Target, a Roadblock/LAMTOR2 domain-containing protein from Nitrososphaerota: MVEEFSSDDIKKKIDVILKEPEIRFCGLIDPDGELVAGGFDSSIVPMLNDKQRRQMYQELAHRVANRQGFDADLGRVKYSASRRENAVMLSFPFGKYIVLVMANPGINIDRFAWEILNKLGRQWSEYDSL

Starting antibody Fv, with heavy (HC) and light (LC) chains each numbered sequentially: VH: QVQLQESGPGLVAPSQSLSITCTVSGFSMTRYGVNWVRQPPGKGLEWLGMIETSGSTKYNSALKSRLSISKDNSKSQVFLKMNSLHTDDTARYYCARAWKPISDYWGQGTTLTVSS VL: DIVLTQSPASLSASVGETVTITCRASGNIEGILAWYQQKQGKSPQLLVYSASRLADGVPSRFSGSGSGTQYSLKINSLQPEDFGSYYCQHLHSWPLTFGGGTKLEIK

All structures and effects on binding described here came from computation, not measurement.

## Variant 1: LC E30N, LC L91G

Swapping in LC E30N and LC L91G sharply decreased predicted affinity relative to the starting design. LC E30, in CDR-L1, had grazed target P46, and LC L91, in CDR-L3, had grazed target S43 and I44. The variant could not be placed reliably on the target, and such faint contacts did not explain so large a loss.

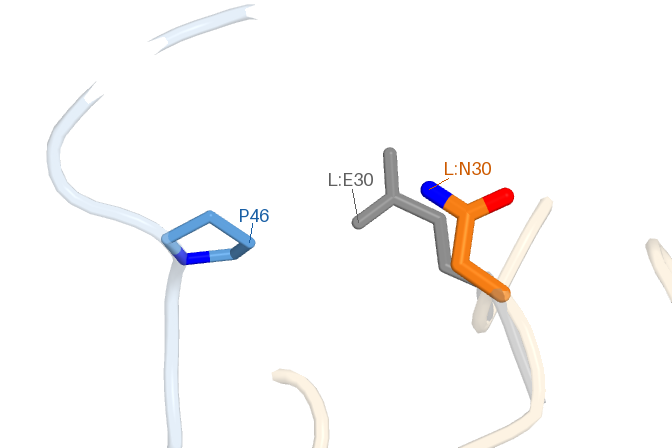
LC E30N near target P46, overlaid on the earlier pose, with the old side chain gray, the new one orange and the target blue. Dashes in these pictures mark polar contacts in a single prediction; the discussion ignores those that don't recur across predictions.

## Variant 2: LC S50D, LC L96A

With LC S50D and LC L96A, the Fv was expected to be a much weaker binder than the start. LC S50, in CDR-L2, had brushed target D41 and S42, while LC L96 had no lasting contact. No dependable pose emerged. A carboxylate beside target D41 may have been repelled, although removing the leucine could also have disturbed the Fv's own packing.

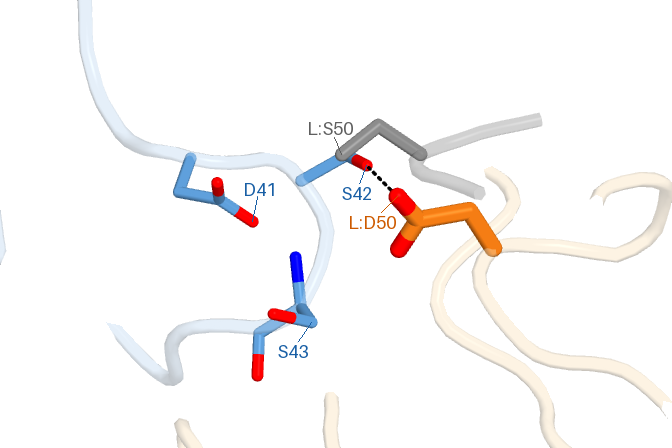
LC S50D with target D41, S42 and S43.

## Variant 3: HC Y32F, LC Y49D

HC Y32F with LC Y49D was expected to reduce affinity greatly. HC Y32, in CDR-H1, had rested against target P21, and framework residue LC Y49 had just reached target K19. One swap removed a hydroxyl and the other traded a ring for a charge, but their effects could not be separated, and the binding mode became uncertain.

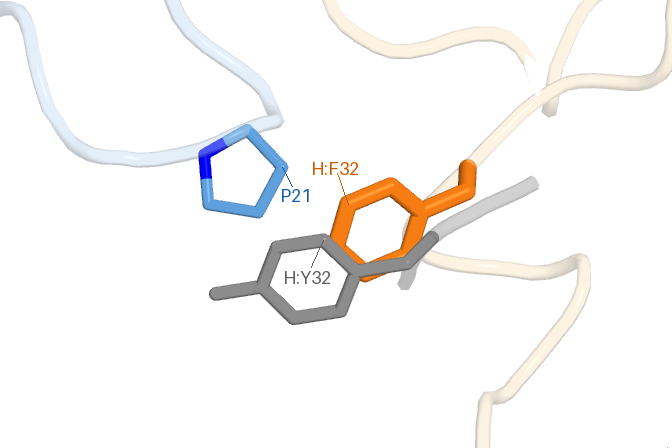
HC Y32F with target P21.

## Variant 4: HC K100R, LC S50T

Predicted affinity decreased steeply with HC K100R and LC S50T. HC K100, in CDR-H3, had hydrogen-bonded to the backbone of target L18, E20 and I23, lain against P21 and formed a salt bridge with D41. Lysine's compact ammonium group can serve several clustered oxygens, an arrangement that arginine's broad, flat tip may not have fitted. No reliable pose was available to check this, and LC S50T may have contributed.

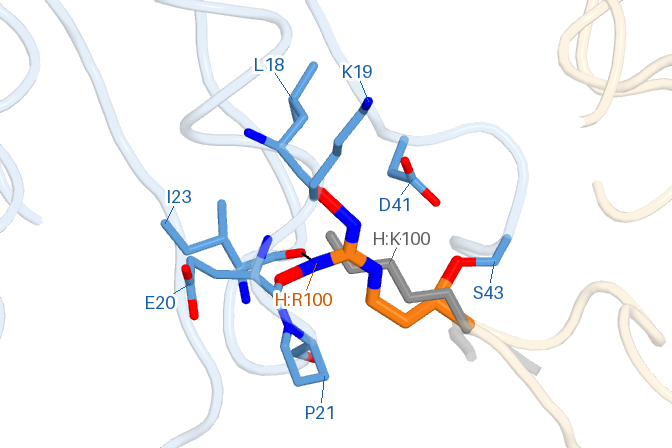
HC K100R among target residues including L18, E20, I23 and D41.

## Variant 5: LC G31D, LC W94Y

LC G31D with LC W94Y was expected to enhance affinity, and this variant replaced the start as the current lead. LC D31 lightly touched target S42, where glycine had made no stable contact, and LC S50 gained a hydrogen bond to the same serine. Neither aromatic residue at LC 94 steadily engaged the target, so the benefit may have been indirect.

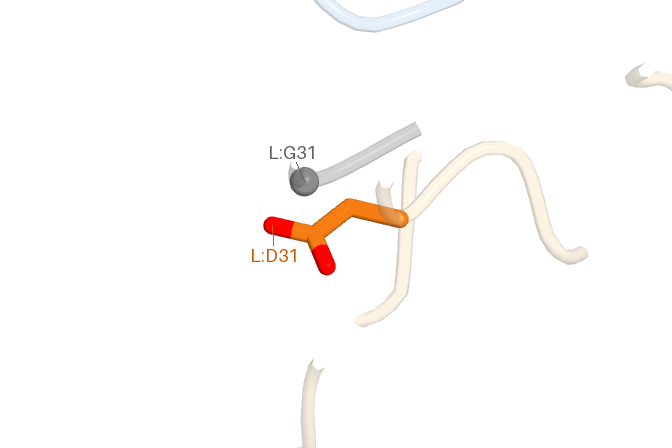
LC G31D, with no target residue near enough to be drawn.

## Variant 6: HC I102L, LC H92Y

Adding HC I102L and LC H92Y to the new lead caused a large decrease in predicted affinity. HC I102 had skimmed target S43, and LC H92 had packed against target V45. Leucine moved a branch point and tyrosine enlarged a ring, but without a trustworthy pose the cause remained unclear.

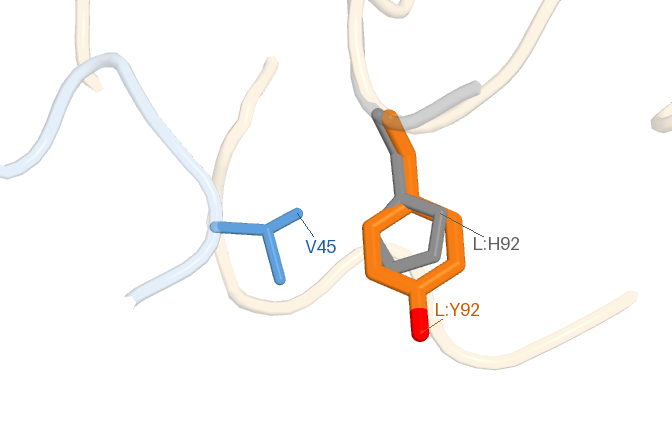
LC H92Y near target V45, overlaid on the earlier pose.

## Variant 7: LC D31K, LC H92F

The variant carrying LC D31K and LC H92F was expected to be a weaker binder than the current lead. The charge-reversed LC K31 lost touch with target S42, and LC F92 only grazed target V45. LC I32 also came away from target I44, and LC S50 lost its hydrogen bond to the backbone of target S43. Together, the swaps seemed to loosen the hold on this loop.

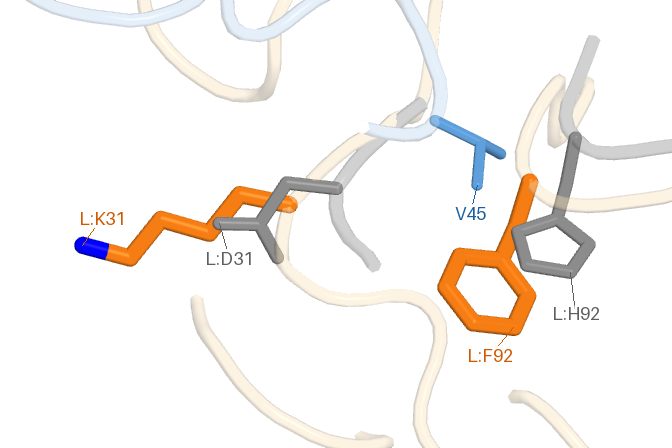
LC H92F and LC D31K with target V45.

## Variant 8: LC S50N, LC D56L

LC S50N and LC D56L decreased predicted affinity severely. In the current lead, LC S50 hydrogen-bonded to the backbone and side chains of target S42 and S43, while LC D56 formed a salt bridge with target K19. Leucine could not keep that charge pair, and asparagine may have been too long for serine's niche. The variant had no convincing pose.

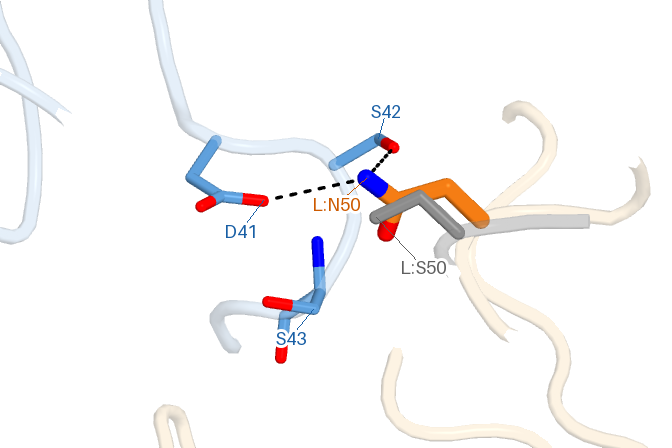
LC S50N with target D41, S42 and S43.

## Variant 9: HC K100V, LC S50T

A far weaker binder was expected from HC K100V with LC S50T, and its position on the target was unresolved. Short, nonpolar valine could supply neither lysine's hydrogen bonds to the target backbone nor its salt bridge with target D41. This suggested a need for lysine, although both swaps at HC 100 came with LC S50T and neither was isolated.

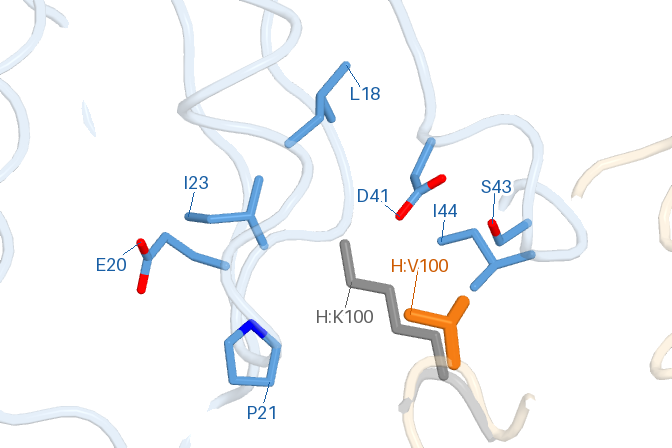
HC K100V overlaid on the earlier pose, among target residues including L18, E20, I23 and D41.

## Variant 10: HC P101T, LC I32G

HC P101T and LC I32G increased predicted affinity, and both were carried into the current lead. HC P101 had made no persistent contact, whereas HC T101 packed against target S43 and hydrogen-bonded to its backbone, including through its own main chain. Proline lacks an amide hydrogen and restricts the backbone, so replacing it may have allowed this pairing.

LC G32 gave up isoleucine's packing on target S43, I44 and V45, perhaps letting that loop settle nearer the HC. HC K100 now met target I44, and HC I102 and LC L91 met target S43. The gain came despite fewer contacts from LC S50 and the loss of the salt bridge between LC D56 and target K19.

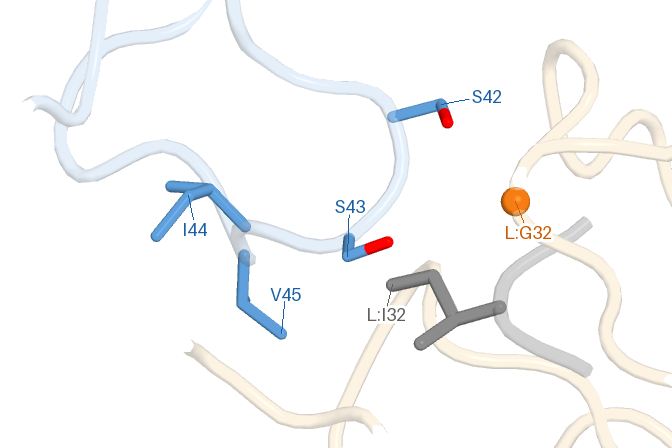
LC I32G with target S42, S43, I44 and V45.

## Variant 11: LC I29V, LC H92Y

Predicted affinity was essentially unchanged by LC I29V and LC H92Y, so neither was kept. LC 29 stayed out of steady contact, while LC Y92 packed against target P46, which histidine had only brushed. The same tyrosine had been part of a large loss in variant 6, suggesting that the partner swap or the surrounding residues mattered there.

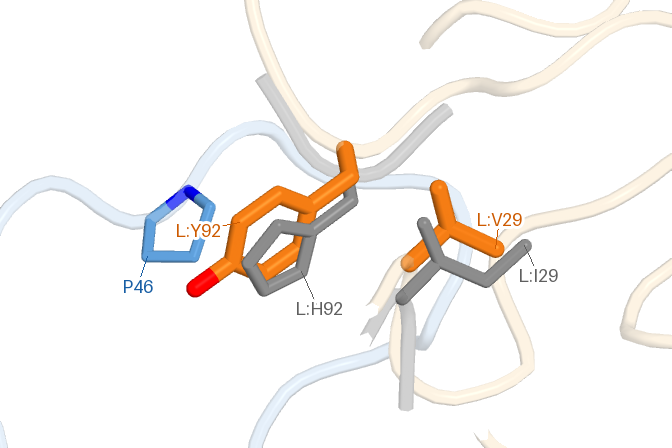
LC H92Y and LC I29V with target P46.

## Variant 12: LC D31G, LC R53K

LC D31G with LC R53K was expected to leave affinity about the same, and the current lead stood. The backbone of LC 31 lost a hydrogen bond to target S42, and the salt bridge from LC 53 to target D15 faded to a light touch despite the retained charge. Neither interaction appeared essential in this setting.

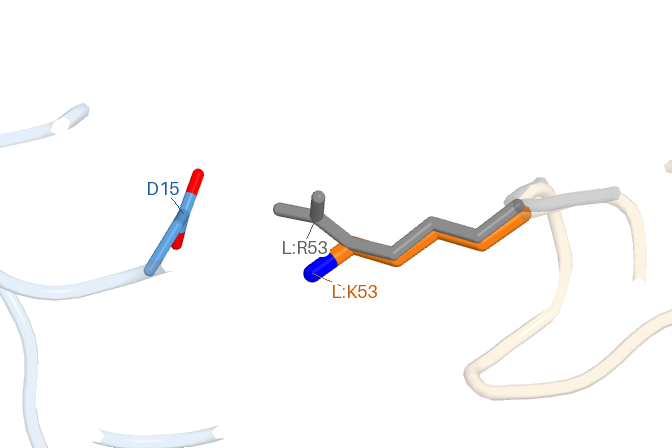
LC R53K with target D15.

## Variant 13: HC T101Y, HC I102A

The neighboring swaps HC T101Y and HC I102A were expected to reduce affinity drastically. Both original residues had packed against target S43, with threonine also bonding to its backbone. Tyrosine may have been too bulky for that close approach, while alanine offered less packing surface. No credible pose remained to distinguish these explanations.

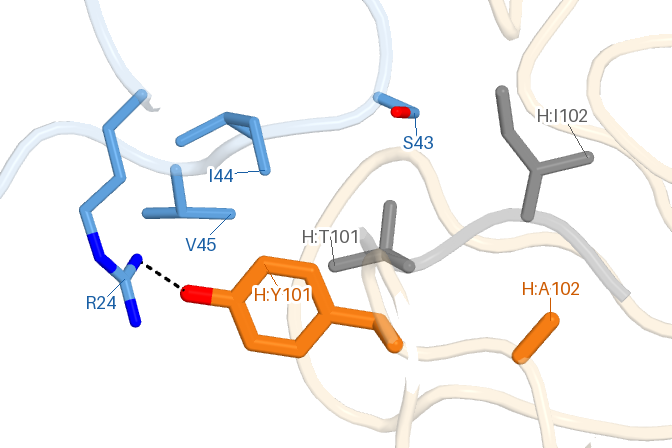
HC T101Y and HC I102A with target R24, S43, I44 and V45.

## Variant 14: LC S50I, LC Y94I

Predicted affinity decreased with LC S50I and LC Y94I. LC I50 lay against target S42 and S43 but lacked the hydroxyl that had bonded to S42, and LC I94 lost the contact that tyrosine by then made with target V45. A new hydrogen bond from the LC E30 backbone to target S42 apparently did not compensate.

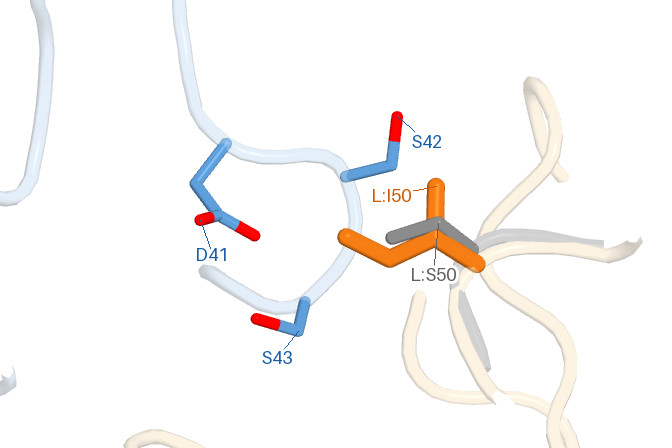
LC S50I with target D41, S42 and S43.

## Variant 15: HC T101S, LC Y94W

With HC T101S and LC Y94W, the Fv was expected to bind about as well as the current lead, which was retained. HC S101 kept the main-chain hydrogen bond with target S43 while losing threonine's other contacts, and LC W94 still covered target V45. LC E30 gained packing on target F40, and LC S50 a hydrogen bond to target S43. The backbone pairing and an aromatic ring may have mattered more than the exact residues.

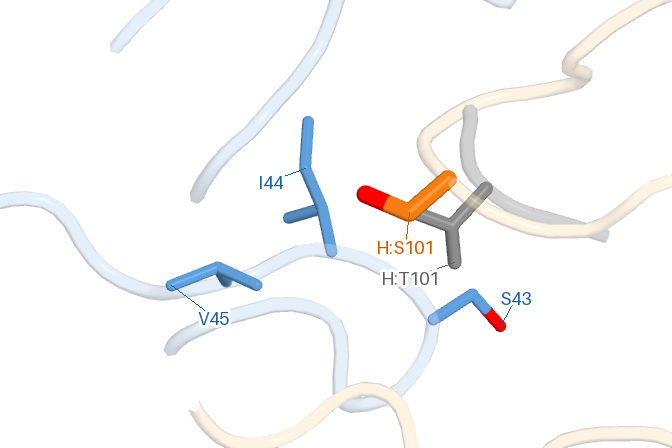
HC T101S with target S43, I44 and V45.

## Variant 16: HC I102L, LC Y49F

A stronger binder was expected from HC I102L and LC Y49F, and both swaps were kept. Their own contacts dwindled: HC L102 only skimmed target S43, and LC F49, lacking the hydroxyl, no longer steadily reached target K19. However, HC W99 gained packing against target D41 and S43, suggesting that the swaps helped by repositioning this neighbor. HC I102L had also appeared in variant 6, with a different partner and background.

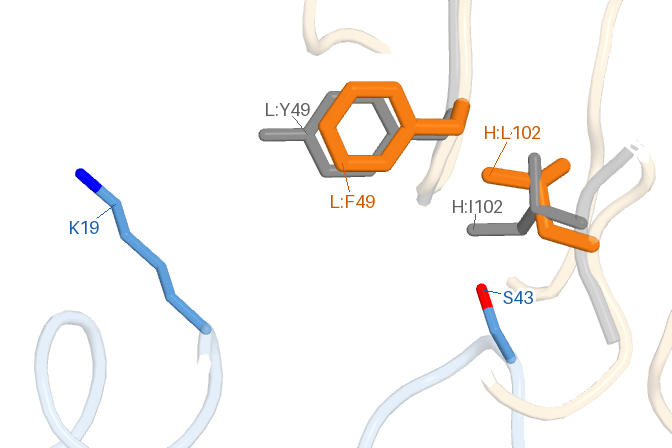
HC I102L and LC Y49F with target K19 and S43.

## What the target wants from a binder

Variant 16 was the best design overall, with predicted affinity far above the start. It carried HC P101T and I102L, plus LC G31D, I32G, Y49F and W94Y.

Final sequence: VH: QVQLQESGPGLVAPSQSLSITCTVSGFSMTRYGVNWVRQPPGKGLEWLGMIETSGSTKYNSALKSRLSISKDNSKSQVFLKMNSLHTDDTARYYCARAWKTLSDYWGQGTTLTVSS VL: DIVLTQSPASLSASVGETVTITCRASGNIEDGLAWYQQKQGKSPQLLVFSASRLADGVPSRFSGSGSGTQYSLKINSLQPEDFGSYYCQHLHSYPLTFGGGTKLEIK

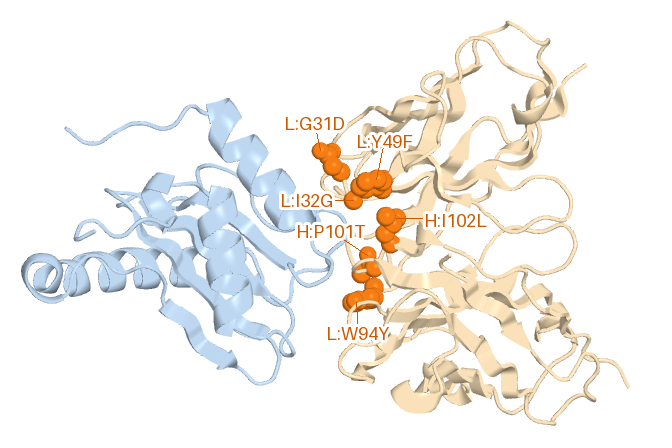
The final complex, with the target pale blue, the binder pale orange and side chains that differ from the start as orange spheres.

The predictions favored an interface built around CDR-H3, spanning target L18 to I23 and the loop from D41 to V45. They favored lysine at HC 100 to bond with the target backbone and pair with target D41, and a small residue, threonine or serine, at HC 101 for backbone pairing with target S43. HC W99 lay across both target segments, and HC R31 formed salt bridges with target E20 and E22, though neither was varied. The ring of HC Y32 rested on target P21.

On the LC, the predictions favored serine at 50 for bonding to target S42, leucine at 91 against target S43, an aromatic ring at 94 against target V45, and glycine at 32 in combination with HC T101. The salt bridges to target D15 and K19 appeared dispensable.

The changes to avoid, by these predictions, were replacing HC K100 or LC S50, placing aspartate at LC 49, and combining a bulky HC 101 with a trimmed HC 102. Because every variant carried two swaps, each single-position preference remained an inference.